Engineer: The target is a DUF86 domain-containing protein from Methylobacterium: MPFPPSERERAACADMIANAERVARFVAGFTLETFEADERTHFAVVRCLEIISEASRRLSAETRARYPDVPWRQIADAGSVYRHSYHRVTLDIVWLTVHHELPVLVAACRAELDRAPDS

The starting nanobody, numbered sequentially along its chain, is: EVQLVESGGGVVQPGGSLRLSCAASGFDFKWVLMSWVRQAPGKGPEWVSSIDGPRQFAMYADSVKGRFTISRDNSKNTLYLQMNSLRPEDTALYYCAKDHWTVTTLSRSSQGTLVTVSS

In silico complex, binder last:
């Protein structure tokens, strides 16, 4: 097997966590108002969310089913908007995603990394 | 299955009031951050207000602060938006959201409720 599923999925979880941690550092000390005004910061945050979206698509249906509180389909779909329609990105919603949705995803990713390997 | 059903929209004169409702089912409403989003004709979605589940802490867009009040009744699985001092620029399709990843994609699981503010 050139790419065992468990290694690919663990790498995807690690990528999602790393980019969520980058986002947390990027927004530290900001309010919604200062975030909306800081073009460099919101471009960097949106780029990290794109990476997270793509990484989530590397998880199997079986893995995603273990974490039903995570909206996997919506996460995977969001990356297309970030890549192709940035001018339609609502920064208020990005802010809410960062503060209220990312922690749920990170918790699932950490739980998956802590899960005992099969066999 | 997750369902969100909005109601309470209508036609109102400037300065008037409306109360929107969002009936939710298919998830554990009391733990979920809920939002109101609006979309005016020819424009992208605009975040209006959010309220968390456990502490019911509310946040508002600057454009509606002091005029709109978000609330929720966790025993009835219902989200509300009290809109006062309505202006023509508040004219939009209003919908509620529970998962914030896809709000930026114009993808919705609900029909919304139309608010028209005109003389």
């Amino acid at each position: 097997m050139p790419f065992p599923p468990s290694e690919r999925e663990r790498a995807a979880c690690a990528d999602m966590i790393a980019n969520a941690e980058r986002v947390a550092r990027f927004v530290a000390g900001f309010t919604l108002e200062t975030f909306e005004a800081d073009e460099r910061t919101h471009f960097a945050v949106v780029r990290c969310l794109e990476i997270i979206s793509e990484a989530s698509r590397r998880l199997s249906a079986e893995t995603r089913a273990r974490y039903p509180d995570v909206p996997w389909r919506q996460i995977a779909d969001a990356g297309s908007v970030y890549r192709h329609s940035y001018h339609r990105v609502t920064l208020d919603i990005v802010w809410l995603t960062v503060h209220h949705e990312l922690p749920v995803l990170v918790a699932a990713c950490r739980a998956e990394l802590d899960r005992a390997p099969d066999s | 299955e997750v369902q969100l059903v909005e109601s309470g929209g209508g036609v109102v004169q400037p300065g008037g009031s409306l109360r929107l409702s969002c009936a939710a089912s298919g998830f554990d409403f009391k733990w979920v951050l809920m939002s109101w989003v609006r979309q005016a004709p020819g424009k992208g979605p605009e975040w209006v207000s959010s309220i968390d589940g456990p502490r019911q802490f509310a946040m508002y867009a600057d454009s509606v602060k002091g005029r709109f009040t978000i609330s929720r009744d966790n025993s009835k699985n219902t989200l509300y938006l009290q809109m006062n001092s309505l202006r023509p620029e508040d004219t939009a399709l209003y919908y509620c959201a529970k998962d914030h990843w896809t709000v930026t994609t114009l993808s919705r699981s609900s029909q919304g409720t139309l608010v028209t503010v005109s003389s």

Analyst: However plausible they look, the structures and binding effects discussed here are computed predictions, not measurements.

Engineer: What does T104W, in the binder's CDR3 loop, do?

Analyst: Predicted affinity is lower. Neither the starting design nor this mutant has a reliable placement on the target, so no contacts explain the difference. The starting design remains the current lead.

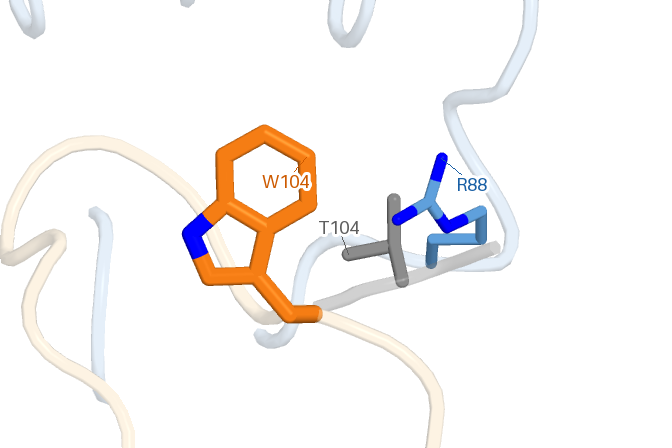
T104W near target Arg88, with the old binder overlaid on the new pose, the old side chain gray, the new one orange and the target blue. Dashes in these pictures mark polar contacts in a single prediction; the description keeps to bonds found in a majority of the models.

Engineer: And W31K/T104S, which changes both CDR1 and CDR3?

Analyst: Predicted affinity is higher, and this becomes the current lead. The binder now takes a definite position, although its Lys31 makes no lasting contact and its Ser104 only grazes target Arg88, Val89 and Thr90. Those contacts explain little, and neither substitution can be credited alone.

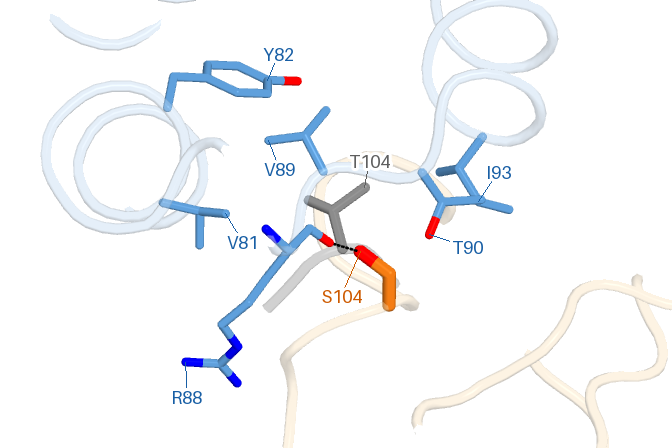
T104S with target Arg88, Val89 and Thr90.

Engineer: What about H100G/W101R/S104N, all in CDR3?

Analyst: That gives far lower predicted affinity, with no dependable binding arrangement. In the current lead, binder His100 hydrogen-bonds to target Thr97 and Glu101, while binder Trp101 lies against target Leu49, Gln74, Ile75, Thr97, Glu101, Leu102 and Leu105. Glycine may loosen the loop, and arginine may suit that largely nonpolar pocket poorly, but their effects cannot be separated from Asn104's.

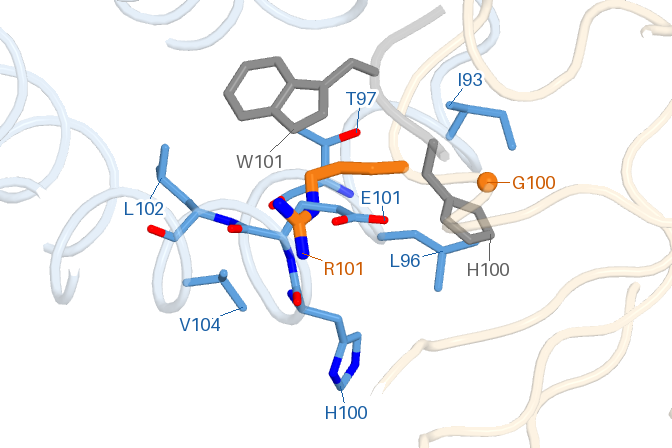
H100G/W101R overlaid on the earlier pose, with target Thr97, Glu101 and Leu102.

Engineer: How does W101L fare on its own?

Analyst: Predicted affinity is far lower, and the binder's placement becomes uncertain. Leucine is hydrophobic, but probably too small to span the pocket from target Ile75 to Leu105 as tryptophan does.

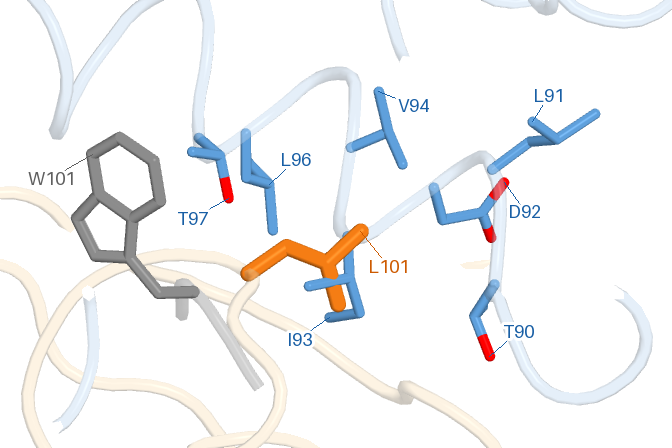
W101L overlaid on the earlier pose, with target Ile93, Leu96 and Thr97.

Engineer: What happens with W101D/T105V?

Analyst: The mutant has much lower predicted affinity and no settled position. Aspartate would put a negative charge among the target's leucines and near its Glu101, a plausible penalty. Binder Thr105, which rests on target Val81, changes too, so it may share the blame.

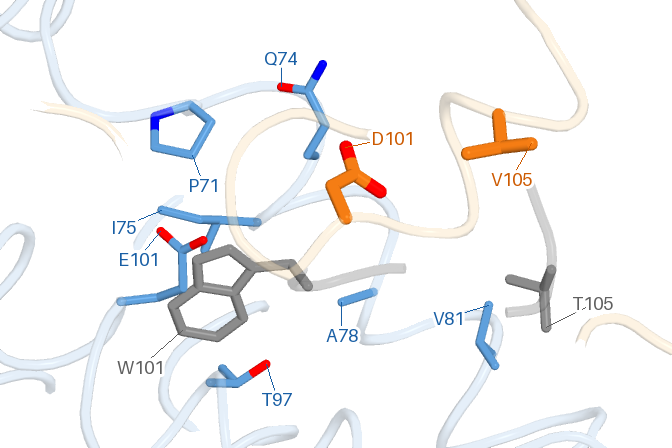
W101D/T105V overlaid on the earlier pose, with target Ile75, Val81 and Glu101.

Engineer: And H100W?

Analyst: It lowers predicted affinity and leaves the complex poorly defined. Binder His100 hydrogen-bonds to target Glu101 through its side chain as well as its backbone. The larger tryptophan may not fit that arrangement.

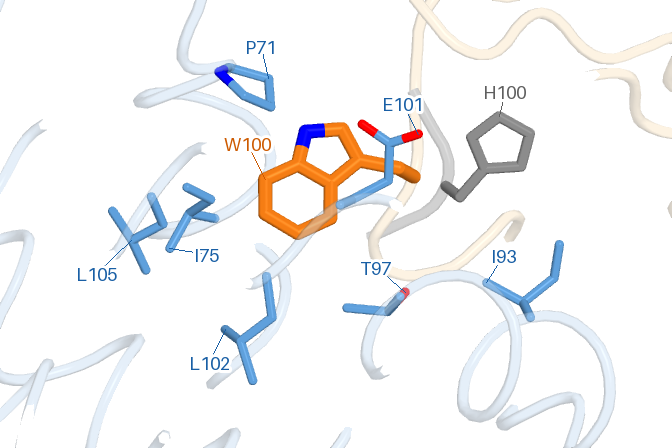
H100W with target Ile93, Thr97 and Glu101.

Engineer: What does W101Y give?

Analyst: Far lower predicted affinity, without a trustworthy placement. Tyrosine is aromatic, but its single ring and hydroxyl apparently cannot replace the broad indole against target Ile75, Leu102 and Leu105.

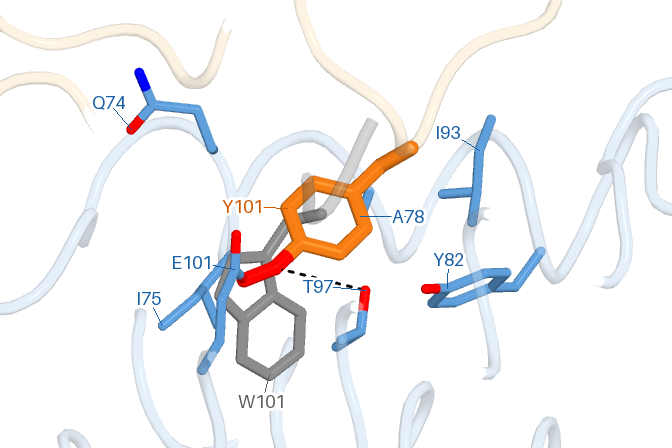
W101Y with target Gln74, Ile75, Tyr82 and Glu101.

Engineer: How about L33T/H100N/T102S?

Analyst: Predicted affinity is much lower, and no clear binding mode emerges. In the current lead, binder Leu33 in CDR1 touches target His100, binder His100 bonds to target Glu101, and binder Thr102 meets target Ala78. All three replacements are smaller and polar, so lost packing is a reasonable guess, though none is isolated.

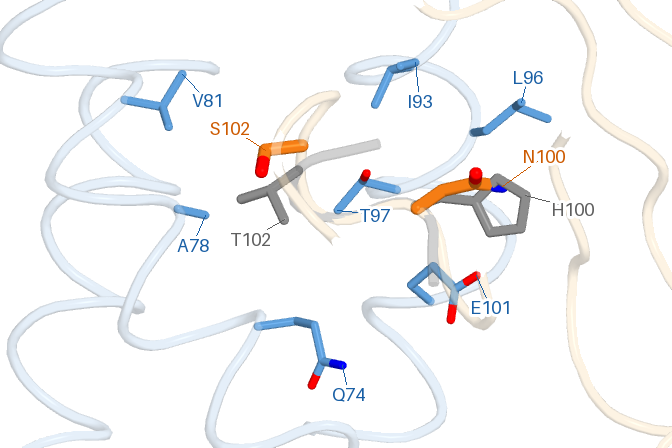
H100N/T102S with target Ala78, Thr97 and Glu101.

Engineer: And W101Q?

Analyst: Here too predicted affinity is far lower and the placement unreliable. Glutamine can donate a hydrogen bond, as tryptophan can, but lacks the wide nonpolar face this pocket seems to need.

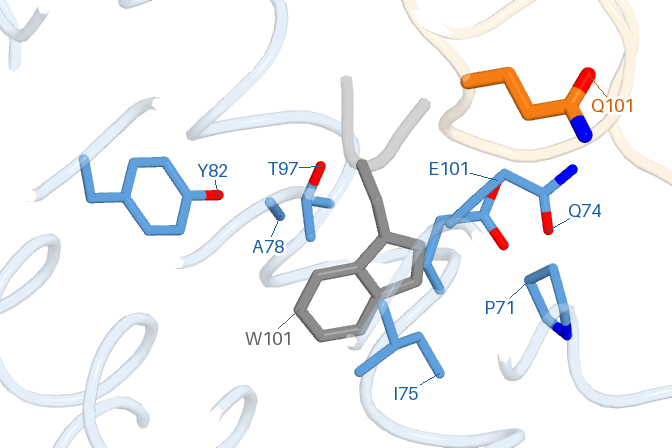
W101Q overlaid on the earlier pose, with target Gln74, Ile75 and Glu101.

Engineer: What does T102A do?

Analyst: It gives higher predicted affinity and joins the current lead. Binder Ala102 keeps threonine's contact with target Ala78 and adds Val81. A small nonpolar side chain probably sits more comfortably on this hydrophobic face of the helix. Elsewhere, binder Trp101 reaches target Ile52, and binder Thr105 reaches target Asp77.

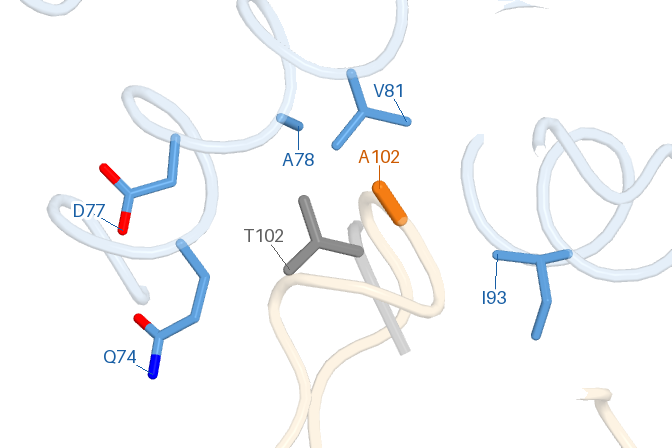
T102A with target Asp77, Ala78 and Val81.

Engineer: What comes of V32H/H100F/L106F, across CDR1 and CDR3?

Analyst: Predicted affinity is higher, so all three carry forward. Binder Val32 has no regular partner, whereas His32 touches and hydrogen-bonds to Asp69 in a target loop. Binder Phe100 gives up histidine's side-chain bond to target Glu101 and the backbone bond to Thr97, but keeps the backbone bond to Glu101 and covers target Ile93 as well as Leu96.

Binder Phe106, like the leucine it replaces, makes no consistent contact. Binder Lys98 and Trp101 gain backbone hydrogen bonds to target Gln74, while Trp101 loses one to target Tyr82. The new bonds or the hydrophobic packing could account for the gain, but their shares are unknown.

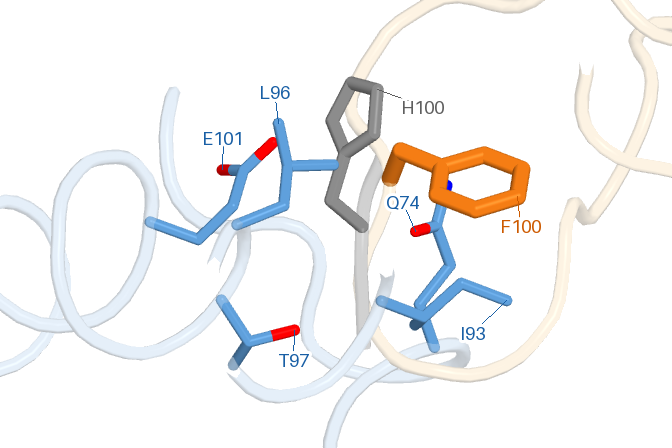
H100F with target Ile93, Leu96, Thr97 and Glu101.

Engineer: What about F57T, in CDR2?

Analyst: Predicted affinity comes out lower. Binder Phe57 leans on target His100, a contact threonine does not maintain, presumably because it is too short. Binder Met59 also loses touch with target Asp92. The current lead keeps phenylalanine.

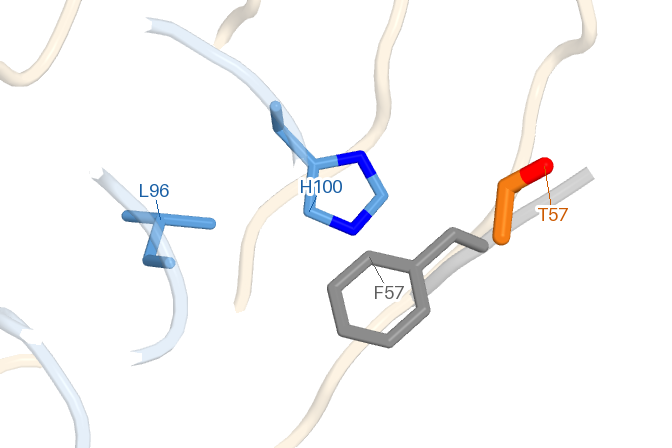
F57T with target Leu96 and His100.

Engineer: And T105L, in CDR3?

Analyst: This mutant has higher predicted affinity and becomes the current lead. Binder Thr105 by now only brushes target Gln74, whereas Leu105 settles against target Ile93, likely a better nonpolar match. Binder Phe57 gains contact with target Leu96, and binder Phe100 gains a backbone bond to target Thr97. Binder Ala102 trades target Ala78 for Val89, and binder Met59 loses target Leu32, so a wider adjustment may contribute.

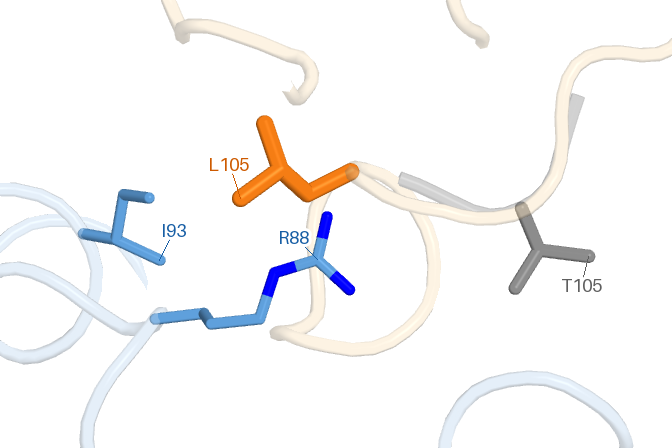
T105L with target Arg88 and Ile93, the old binder overlaid on the new pose.

Engineer: How does D99K/W101F compare?

Analyst: Its predicted affinity is far lower, and the binder no longer docks convincingly. Binder Asp99 touches target Pro71 and sits near the like-charged Glu101, so lysine might relieve some repulsion. However, phenylalanine offers the pocket less surface than tryptophan. The other replacements of binder Trp101 make that the likelier cause, while the effect of D99K alone stays unknown.

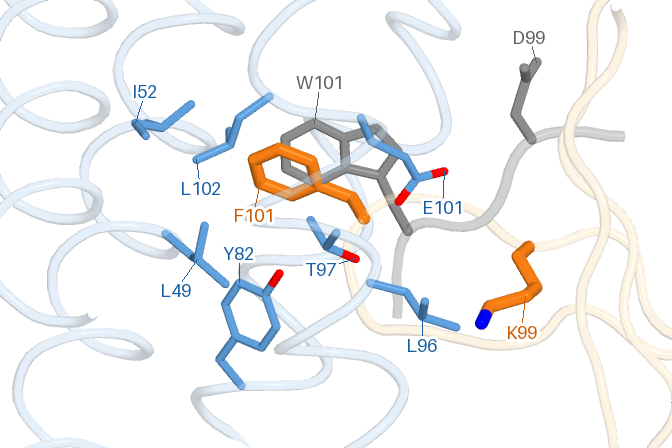
D99K/W101F with target Leu49, Ile52, Glu101 and Leu102.

Engineer: What does S50R, at the edge of CDR2, do?

Analyst: It makes predicted affinity much lower and the placement doubtful. Binder Ser50 sits against target Leu96, where there is probably neither room for arginine nor a partner for its charge.

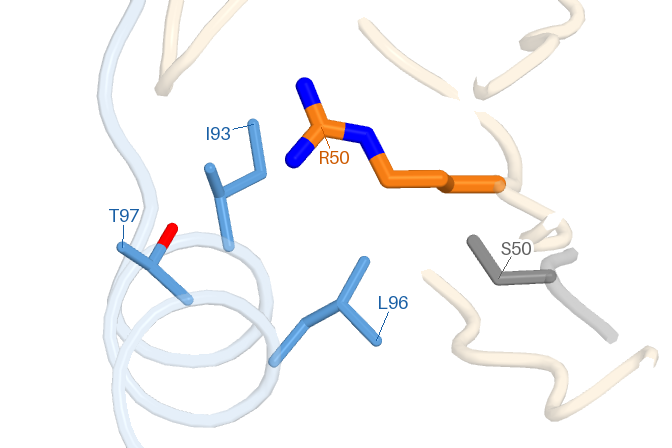
S50R with target Ile93, Leu96 and Thr97.

Engineer: And V103S, in CDR3?

Analyst: Predicted affinity is higher, and the substitution is kept. Binder Val103 contacts target Gln74, Asp77 and Val81. Serine lets go of Val81 but keeps the other two and adds a hydrogen bond to the Gln74 backbone, which suggests that this polar spot prefers a hydroxyl. Binder Trp101 loses its own backbone bond to Gln74, while binder Met59 regains target Leu32.

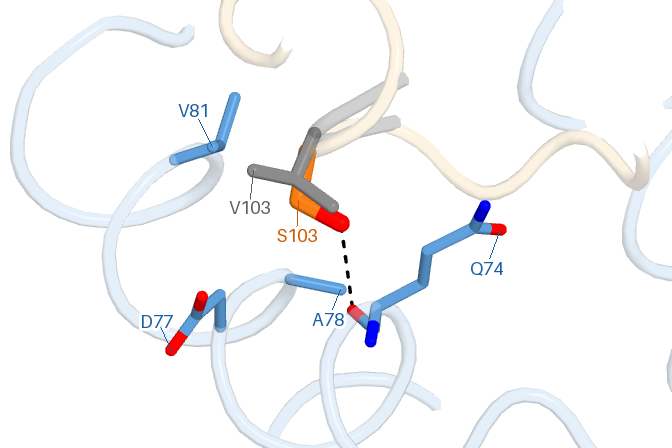
V103S with target Gln74, Asp77, Ala78 and Val81.

Engineer: Which design is best overall?

Analyst: The one carrying W31K/V32H/H100F/T102A/V103S/T104S/T105L/L106F, with far higher predicted affinity than the start and a confidently modelled interface. Its sequence is: EVQLVESGGGVVQPGGSLRLSCAASGFDFKKHLMSWVRQAPGKGPEWVSSIDGPRQFAMYADSVKGRFTISRDNSKNTLYLQMNSLRPEDTALYYCAKDFWASSLFSRSSQGTLVTVSS

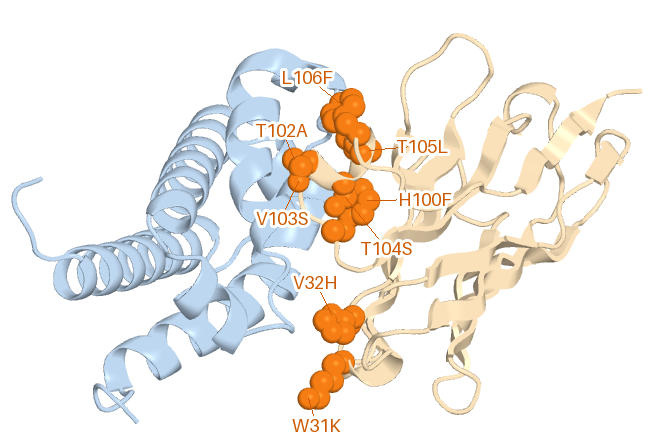
The whole final complex, with the target pale blue, the binder pale orange and the side chains that differ from the start as orange spheres.

Engineer: What does this target want from a binder?

Analyst: Above all, the predictions favor tryptophan at binder position 101, lodged among the target's helices against Gln74, Ile75, Ala78, Thr97, Glu101, Leu102 and Leu105. Around it, they favor a small nonpolar Ala102 against target Val81, Tyr82 and Val89, a hydrogen-bonding Ser103 at target Gln74, and a hydrophobic Leu105 on target Ile93. Outside CDR3, they favor an aromatic Phe57 against target His100 and a small Ser50 beside target Leu96.

Other residues fit the final model but arrive in combinations, so their individual value is less certain. Binder Phe100 covers target Ile93 and Leu96, and binder Lys31 and His32 meet target Asp69 with a salt bridge and a hydrogen bond, respectively. Binder Ser104 bonds to target Gln74, and binder Phe106 rests on target Val81 and Arg88.

The predictions argue against replacing binder Trp101, even with another aromatic residue. They also disfavor arginine at position 50, threonine at 57, and tryptophan at 100 or 104.